Side chains at the interface of a minibinder and a DUF4232 protein

The target is a DUF4232 domain-containing protein from Streptomyces.

Target sequence: MGLGRADAGAGQIYYRLTFENPSEAPCTLRGFPGVSLIARDGGVIGAPAEREGATRAQTVIGPGKAAHVTLHTLNRGIDDSACWDPPDHLRVYPPGSAEALTLRAPELRICGDRFTTTAVGG

Starting minibinder sequence: SLYLGFAKPIAAARRLARKFLEQPGLKEMTVRKEMKDAQGDTVIVDFKFIRDPENPNLAEITMNLLNLTTGRKSTVTFYLFKNDPPPAEGQ

Folding the sequences together gives this model.
């Protein structure tokens, strides 16, 4: 399970970005991922997610387990021009990783000039 | 979903995907490799690369992994754009 809408309320939209460990050994993550919206042509939409909230303690992700971050944006709702162009993909750098993983995210919408991520937690 | 714990196979997949993307007439490619995991187990990795039908610079990467010691099977799917930036180098 990769990207899913977690909650909405009071004009706030939250998405859950999941990091899965399908391997047979534990993995560790600590800190914030890099997250960017990518258009179908490969171009970057808007700016990378800013960090929201405190740095968390190291998370150990056992075999077959997962951890996640929360992406946060606004639903200003009245005028669709307040949203960035719809992406096709999401480029994600796991915390401490110089290499990105890219997943499809055509349903993601970033609005109100607000795009943040929490640290990995779980 | 983003997949952790397969760092060496994922790095190999990205290198192969870049070579695949440099051959614009090639619509798909498969590669099989034998690799060792951190525990010394032999893992057979079948890589499949499919060029996006609407963007010739985008590859879908599928890895099918089989651990020959445990019999476990895993499937990992992710994407690479030809012009994705290279990994940031530690300075």
């Amino acid at each position: 399970m990769g990207l899913g809408r977690a909650d909405a309320g009071a004009g706030q939209i939250y998405y859950r970005l999941t990091f899965e460990n399908p391997s047979e050994a534990p993995c560790t993550l600590r800190g914030f991922p890099g997250v960017s919206l990518i258009a179908r042509d490969g171009g970057v939409i808007g700016a990378p997610a800013e960090r929201e909230g405190a740095t968390r303690a190291q998370t150990v992700i056992g075999p077959g387990k997962a951890a996640h971050v929360t992406l946060h944006t606004l639903n200003r709702g009245i005028d669709d021009s307040a949203c960035w162009d719809p992406p096709d993909h999401l480029r994600v750098y796991p915390p401490g990783s110089a290499e990105a993983l890219t997943l499809r995210a055509p349903e993601l919408r970033i609005c109100g000039d607000r795009f943040t991520t929490t640290a990995v937690g779980g | 979903s983003l997949y952790l714990g397969f760092a060496k196979p994922i790095a190999a997949a990205r290198r192969l995907a870049r070579k695949f993307l440099e051959q614009p007439g090639l619509k798909e490619m498969t590669v099989r490799k034998e690799m060792k995991d951190a525990q010394g187990d032999t893992v057979i990795v079948d890589f499949k690369f499919i060029r996006d039908p609407e963007n010739p610079n985008l590859a879908e990467i599928t890895m099918n992994l089989l651990n020959l010691t445990t019999g476990r099977k895993s499937t990992v799917t992710f994407y690479l754009f030809k012009n994705d930036p290279p990994p940031a180098e530690g300075q």

All structures and binding outcomes here are computed predictions, not measurements.

In round 1, F6L, compared with the starting design, is predicted to enhance affinity for the target. In a binder loop, Phe6 rests against the target's Pro22 and Ser23, whereas Leu6 touches only Pro22. The gain is not a matter of more contacts, so perhaps a smaller, nonaromatic hydrophobic group simply fits better. This variant becomes the running best.

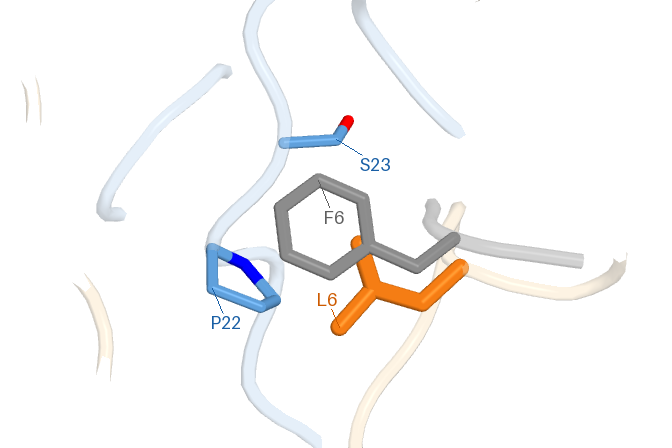
F6L beside target Pro22 and Ser23, with the old side chain in gray, the new one in orange and target residues in blue. Throughout, dashed lines are the polar contacts of just the one model drawn; the text follows the consensus of the predictions, so the two can differ.

Should round 2's L58Y, R72N and S74W be adopted, the target is expected to be held more weakly. All three new strand residues make hydrogen bonds: Tyr58 to the target's Arg104 backbone, Asn72 to its Glu24 and Trp74 to its Pro22 backbone. However, binder Phe78 leaves target Leu101, and binder Tyr79 loses its backbone bond to target Thr102. The added bulk may unsettle neighboring contacts, though no single edit can be blamed. The edits are dropped.

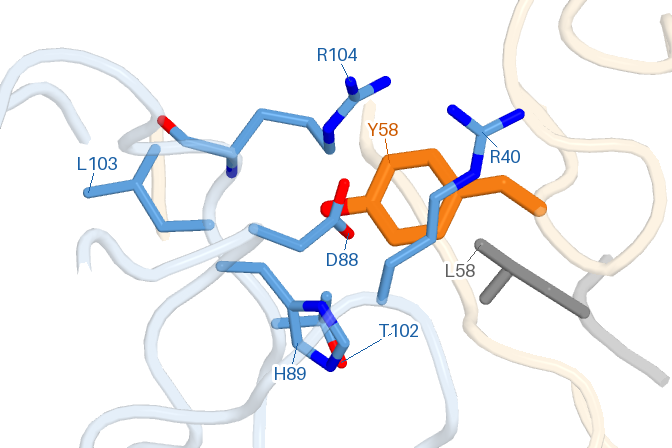
L58Y with target His89, Thr102 and Arg104.

Round 3 tries L58S, whose predicted effect on binding is unfavorable. The binder's Leu58 lies against target His89, while serine keeps no lasting contact, probably because it is too short. The nearby binder loop also loses the salt bridge from Glu54 to target Arg40. Leucine stays.

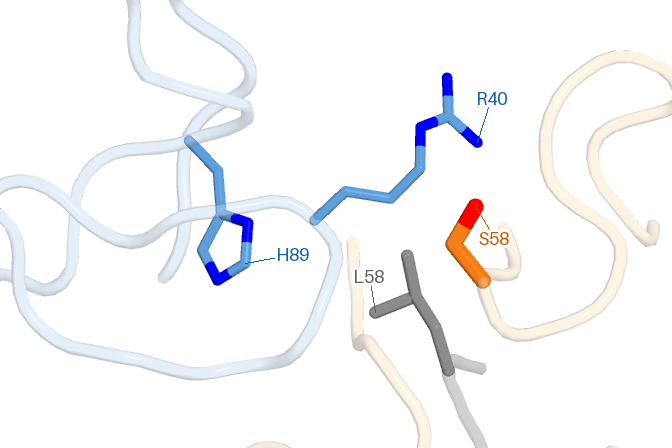
L58S near target Arg40 and His89.

When F81W is introduced into the running best in round 4, modelled binding is weakened. From a binder strand, Phe81 nestles among the target's Ile38, Asp41, Gly42 and His89. Tryptophan keeps all of these except the hydrophobic Ile38, which suggests that the larger ring sits less well in this space. Phenylalanine is retained.

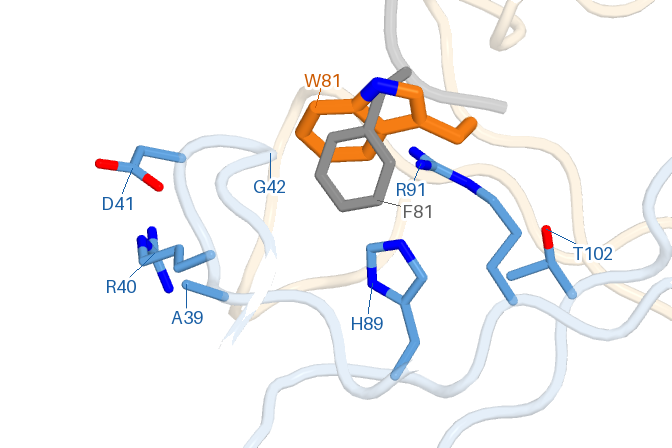
F81W among target Asp41, Gly42 and His89.

Round 5 puts Y3R, T70R and S74Y in the binder, which greatly weakens predicted binding. Beforehand, binder Tyr3 leans on target Pro22, binder Ser74 grazes that proline, and binder Thr70 hydrogen-bonds to target Glu24. The variant cannot be placed reliably on the target, so there are no new contacts to explain the loss. It is set aside.

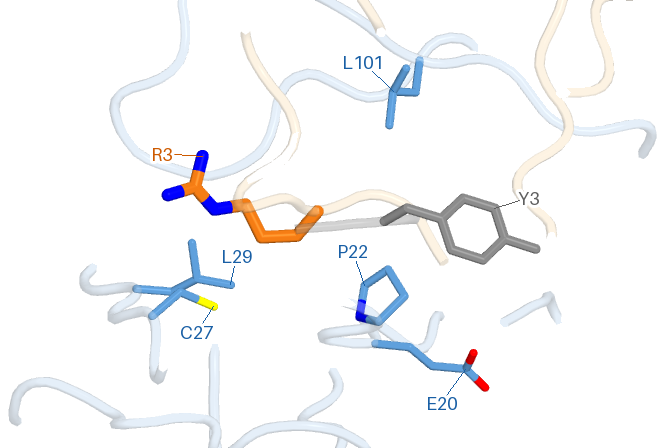
Y3R with target Glu20, Pro22 and Leu101.

In round 6, P85E, compared with the running best, is predicted to reduce affinity. The binder's loop residue Pro85 only brushes the target's Arg91 and Tyr93, and glutamate forms no salt bridge with that arginine. These faint contacts explain little, although proline's rigidity may help shape the loop. Proline remains.

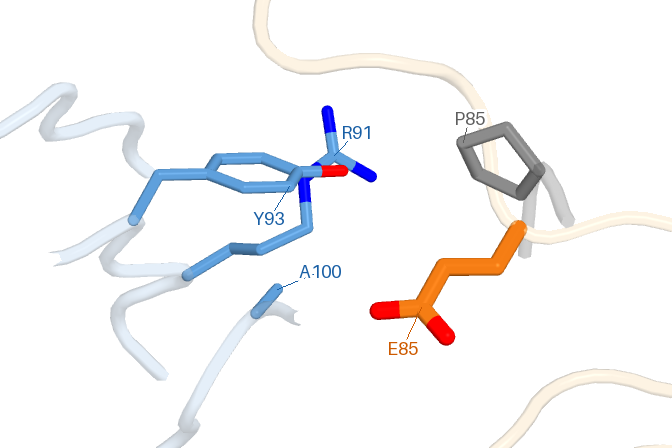
P85E near target Arg91 and Tyr93.

Should L4T, L58H and F78L be adopted in round 7, the target is expected to be held far more weakly. In the running best, Leu4 pairs its backbone with target Glu20 and sets its side chain against target Cys27 and Leu29. The binder's Leu58 and Phe78 meet the target's His89 and Leu101, respectively. No trustworthy complex emerges for the variant, which is discarded. Altering several hydrophobic supports at once is a plausible cause, but their shares are unknown.

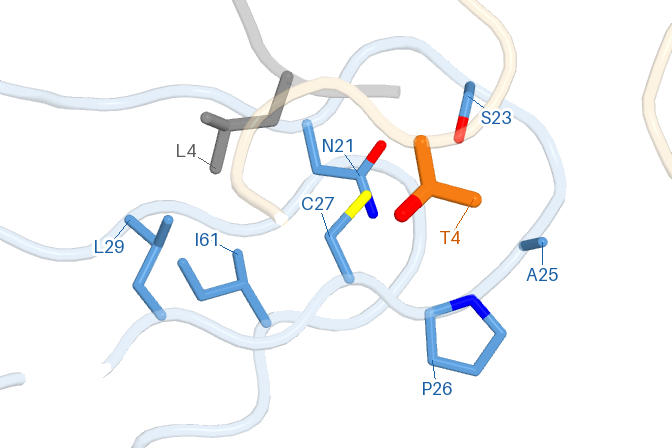
L4T, with the variant overlaid on the earlier design's pose, near target Asn21, Cys27 and Leu29.

Round 8 tests Y79P, and its computed effect on binding is about nil. The binder's strand residue Tyr79 spans the target's His89, Thr102, Leu103 and Arg104, with a backbone hydrogen bond to Thr102. Proline, which lacks both the aromatic ring and an amide hydrogen, merely touches Thr102. The contacts do not explain why this costs so little, and they show that a well-connected residue can be replaceable. The running best keeps tyrosine.

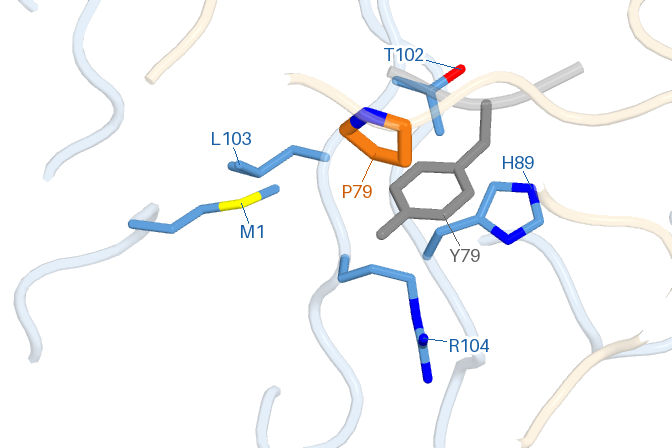
Y79P beside target His89, Thr102, Leu103 and Arg104.

When round 9 introduces A11L, R72L and Y79Q, predicted binding is weakened. In the binder's helix, Leu11 hardly reaches target Glu99, just like the alanine before it. Binder Leu72 largely gives up arginine's contact with target Glu24, and binder Gln79 touches only target Thr102. Since Y79P is tolerated, the missing ring seems an incomplete explanation, and removing a positive charge near Glu24 may contribute. None of the edits is kept.

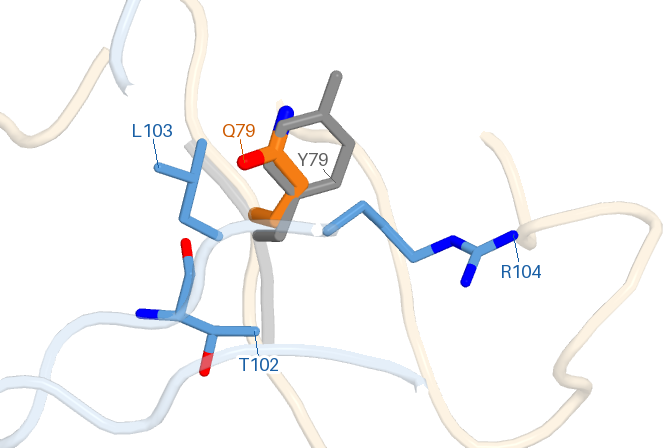
Y79Q, with the old binder overlaid on the new pose, beside target Thr102, Leu103 and Arg104.

Round 10 places L2H, R14K and N55D in the binder, which sharply weakens modelled binding. The binder's Leu2 ordinarily lies against target Phe19 and Leu101, while its Arg14 and Asn55 hydrogen-bond to the target backbone at Ala100 and Arg40. Histidine is more polar than leucine, lysine is shorter than arginine, and aspartate lacks asparagine's hydrogen-bond donor. Any of these could matter, but the variant's placement is too uncertain to tell, and it is dropped.

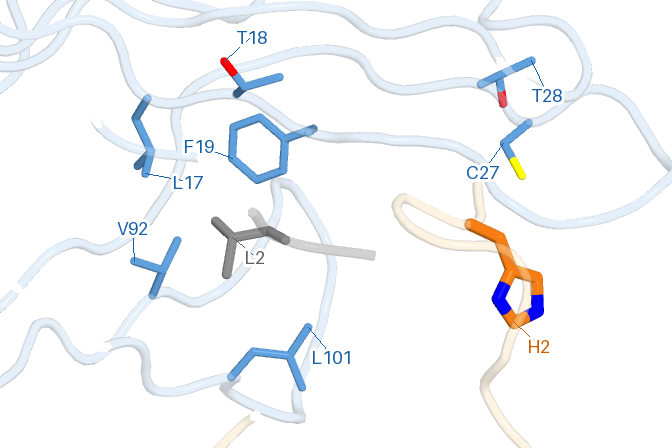
L2H, with the variant overlaid on the earlier design's pose, among target Phe19, Val92 and Leu101.

In round 11, Y3S is predicted to lower affinity relative to the running best. Serine on the binder's first strand still touches target Pro22, but binder Phe78 parts from target Leu101. Aromatic rings often stack well on proline, so tyrosine probably makes the better contact, and it stays.

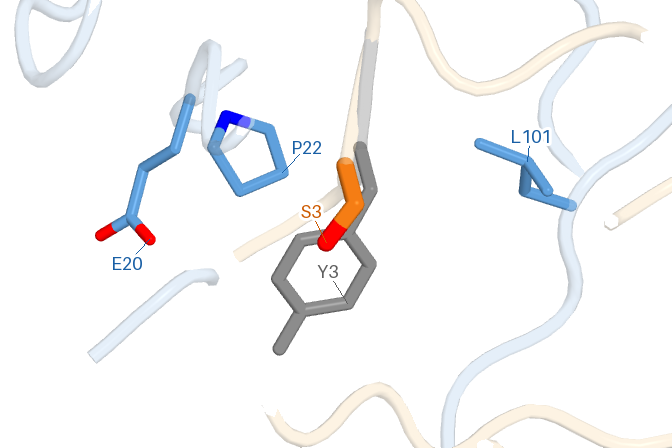
Y3S with target Glu20, Pro22 and Leu101.

Should round 12's D52A, E54W and T70E be adopted, the target is expected to be held more tightly. These loop edits remove the salt bridges from binder Asp52 and Glu54 to target Arg40, along with the hydrogen bond from binder Thr70 to target Glu24. Neither Ala52 nor Glu70 finds a steady partner, while Trp54 lies against target Arg104 and hydrogen-bonds to target Asp88 and, through its backbone, Arg40. The whole binder also shifts, so the gain cannot be assigned to one edit. All three enter the running best.

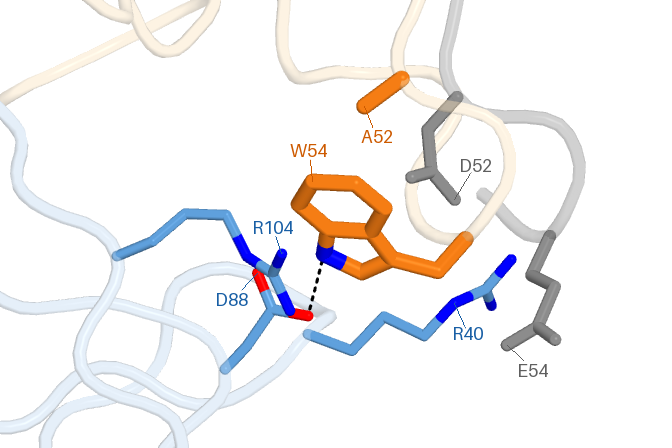
E54W and D52A near target Arg40, Asp88 and Arg104.

Round 13 combines L2V, W54E and E70T, with a favorable predicted effect on binding. Binder Val2 no longer reaches the target's Leu17 and Leu103, but keeps leucine's backbone pairing with Thr18 and Glu20 and its contact with Phe19, Val92 and Leu101. Valine's preference for strands may help. The other edits restore starting residues: Glu54 now forms a salt bridge with target Arg104, despite the like charge of target Asp88 nearby, and Thr70 again bonds to target Glu24. The binder's Tyr3 and Ile10 also close onto target Leu101. This becomes the running best, with the credit undivided.

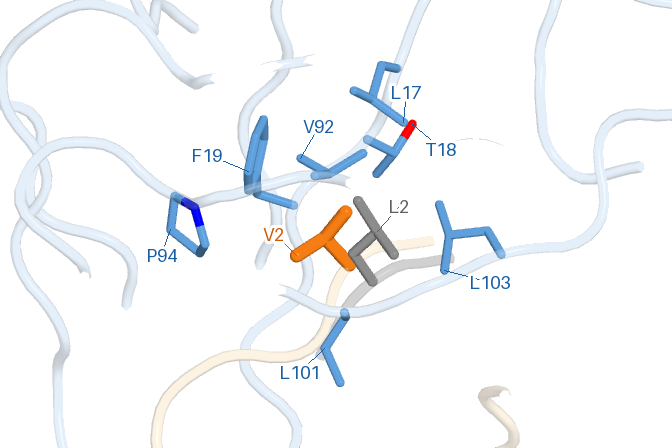
L2V among target Leu17, Phe19, Val92, Leu101 and Leu103.

When L6S is introduced in round 14, computed binding is greatly weakened. Binder Leu6 now covers target Pro22 and Ser23, whereas serine only skims Ser23. Taken with round 1, this suggests that the site favors a medium-sized hydrophobic group over either an aromatic ring or a small polar one. Leucine is kept.

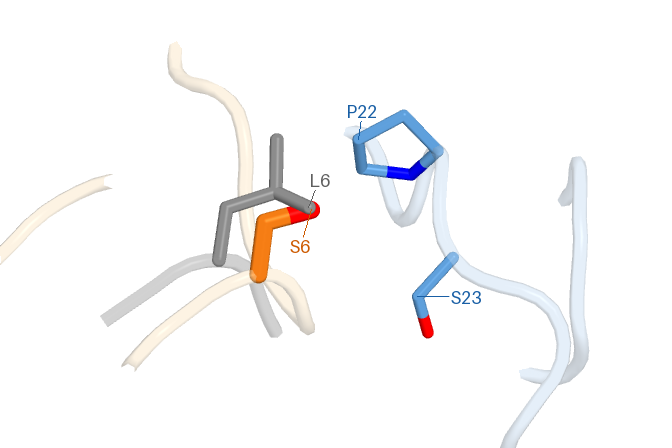
L6S beside target Pro22 and Ser23.

Round 15 makes F81M, P85R and A88R in the binder, which weakens predicted binding by a wide margin. Met81 picks up target Arg40 but, like tryptophan earlier, misses target Ile38. In the binder's tail, Arg85 trades proline's packing against target Arg91 for a backbone hydrogen bond, and Arg88 loses alanine's hold on target Tyr93 and Ala98. Both poorer hydrophobic fit and bulky positive residues near Arg91 could contribute. The set is dropped.

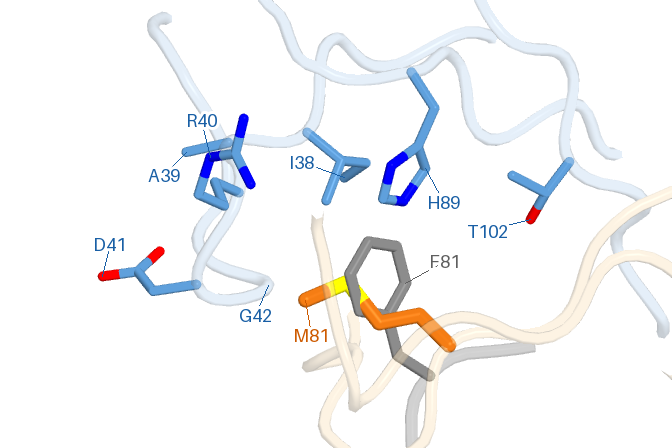
F81M among target Ile38, Arg40, Asp41, Gly42 and His89.

In round 16, S1N, E54R and N55S, compared with the running best, are predicted to reduce affinity greatly. Binder Asn1 keeps serine's bond to target Glu20 and adds contacts with target Met1, Gly2 and Thr18, while binder Ser55 preserves the bond to the target's Arg40 backbone. Arg54, however, loses glutamate's salt bridge to target Arg104 and brings a positive charge close to Arg40. That charge reversal is the likeliest cause, though it is not tested alone. The running best stands.

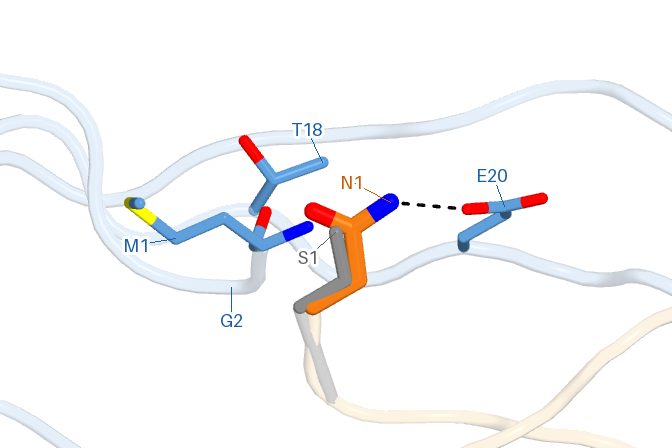
S1N with target Met1, Gly2, Thr18 and Glu20.

Should Q91S be adopted in round 17, the target is expected to be held about equally tightly. The binder's terminal Gln91 touches target Tyr93 and makes a backbone bond to target Gly96, and serine maintains neither contact. Chain ends are often mobile, which may be why these count for little. Glutamine stays.

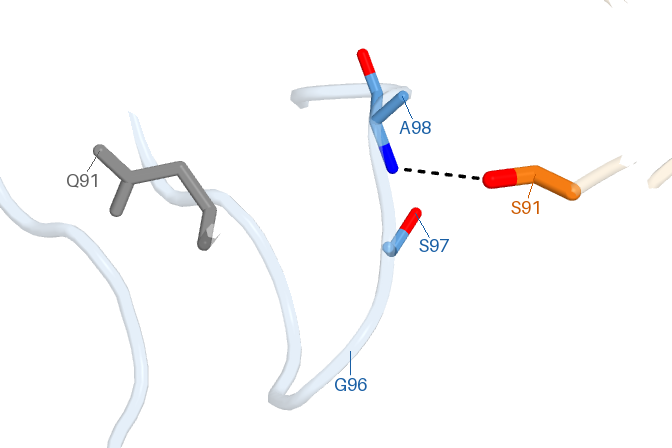
Q91S, with the old binder overlaid on the new pose, near target Gly96, Ser97 and Ala98.

Round 18 tries F78M, whose predicted effect on binding is strongly unfavorable. Binder Phe78 presses against target Leu101, but methionine finds no stable contact, and the binder's Tyr3 and Ile10 lose Leu101 as well. Phe78's own contact also lapses in rounds 8 and 12 without a net penalty, so the ring may matter partly by supporting the binder residues around it. The edit is not kept.

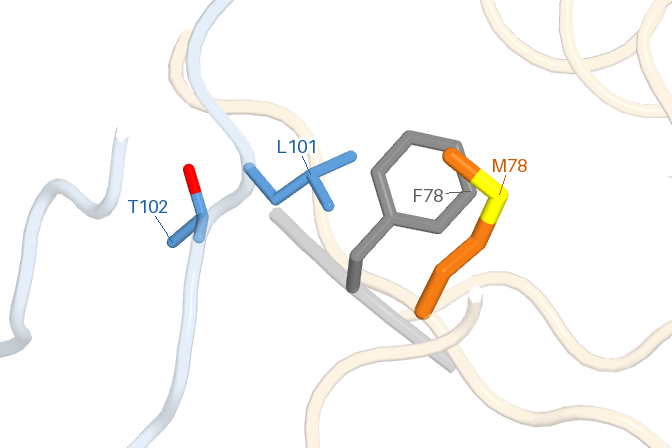
F78M beside target Leu101 and Thr102.

The best design overall comes from round 13 and differs from the start by L2V, F6L and D52A. It is predicted to bind far better than the starting design, with a confidently modelled interface.

Its sequence: SVYLGLAKPIAAARRLARKFLEQPGLKEMTVRKEMKDAQGDTVIVDFKFIRAPENPNLAEITMNLLNLTTGRKSTVTFYLFKNDPPPAEGQ

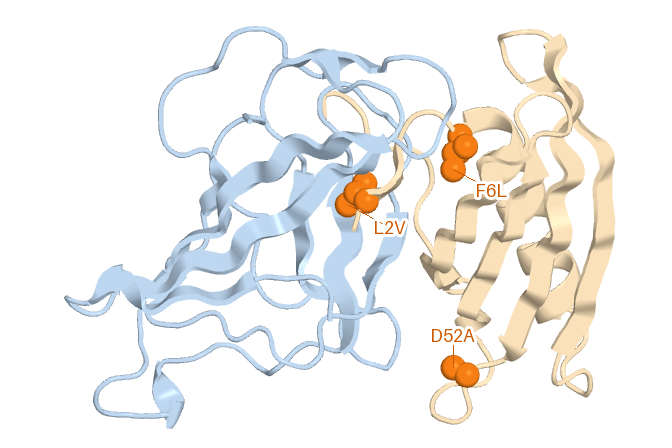
The whole final complex, with the target in pale blue, the binder in pale orange and the side chains changed by L2V, F6L and D52A as orange spheres.

Against this target, the predictions favor a binder whose first strand pairs with the target backbone at Thr18 and Glu20 and brings hydrophobic side chains with it. That means valine at position 2 facing target Phe19, Val92 and Leu101, tyrosine at 3 and leucine at 6 against target Pro22, and leucine at 4 beside target Cys27 and Leu29. Phenylalanine is preferred at binder position 78, next to target Leu101, and at 81, between target Ile38 and His89. Leucine fares better than serine at 58.

Around that core, the favored binder has Glu54 near the target's Arg40 and Arg104, Thr70 and Arg72 at its Glu24, and alanine at position 52. These preferences, like those at positions 2 and 4, rest on combined edits. Binder positions 79 and 91 each tolerate the single edit tried. The predictions argue against serine at 3, 6 or 58, methionine at 78, tryptophan at 81, glutamate in place of Pro85 and, more tentatively, positive charges beside the target's arginines.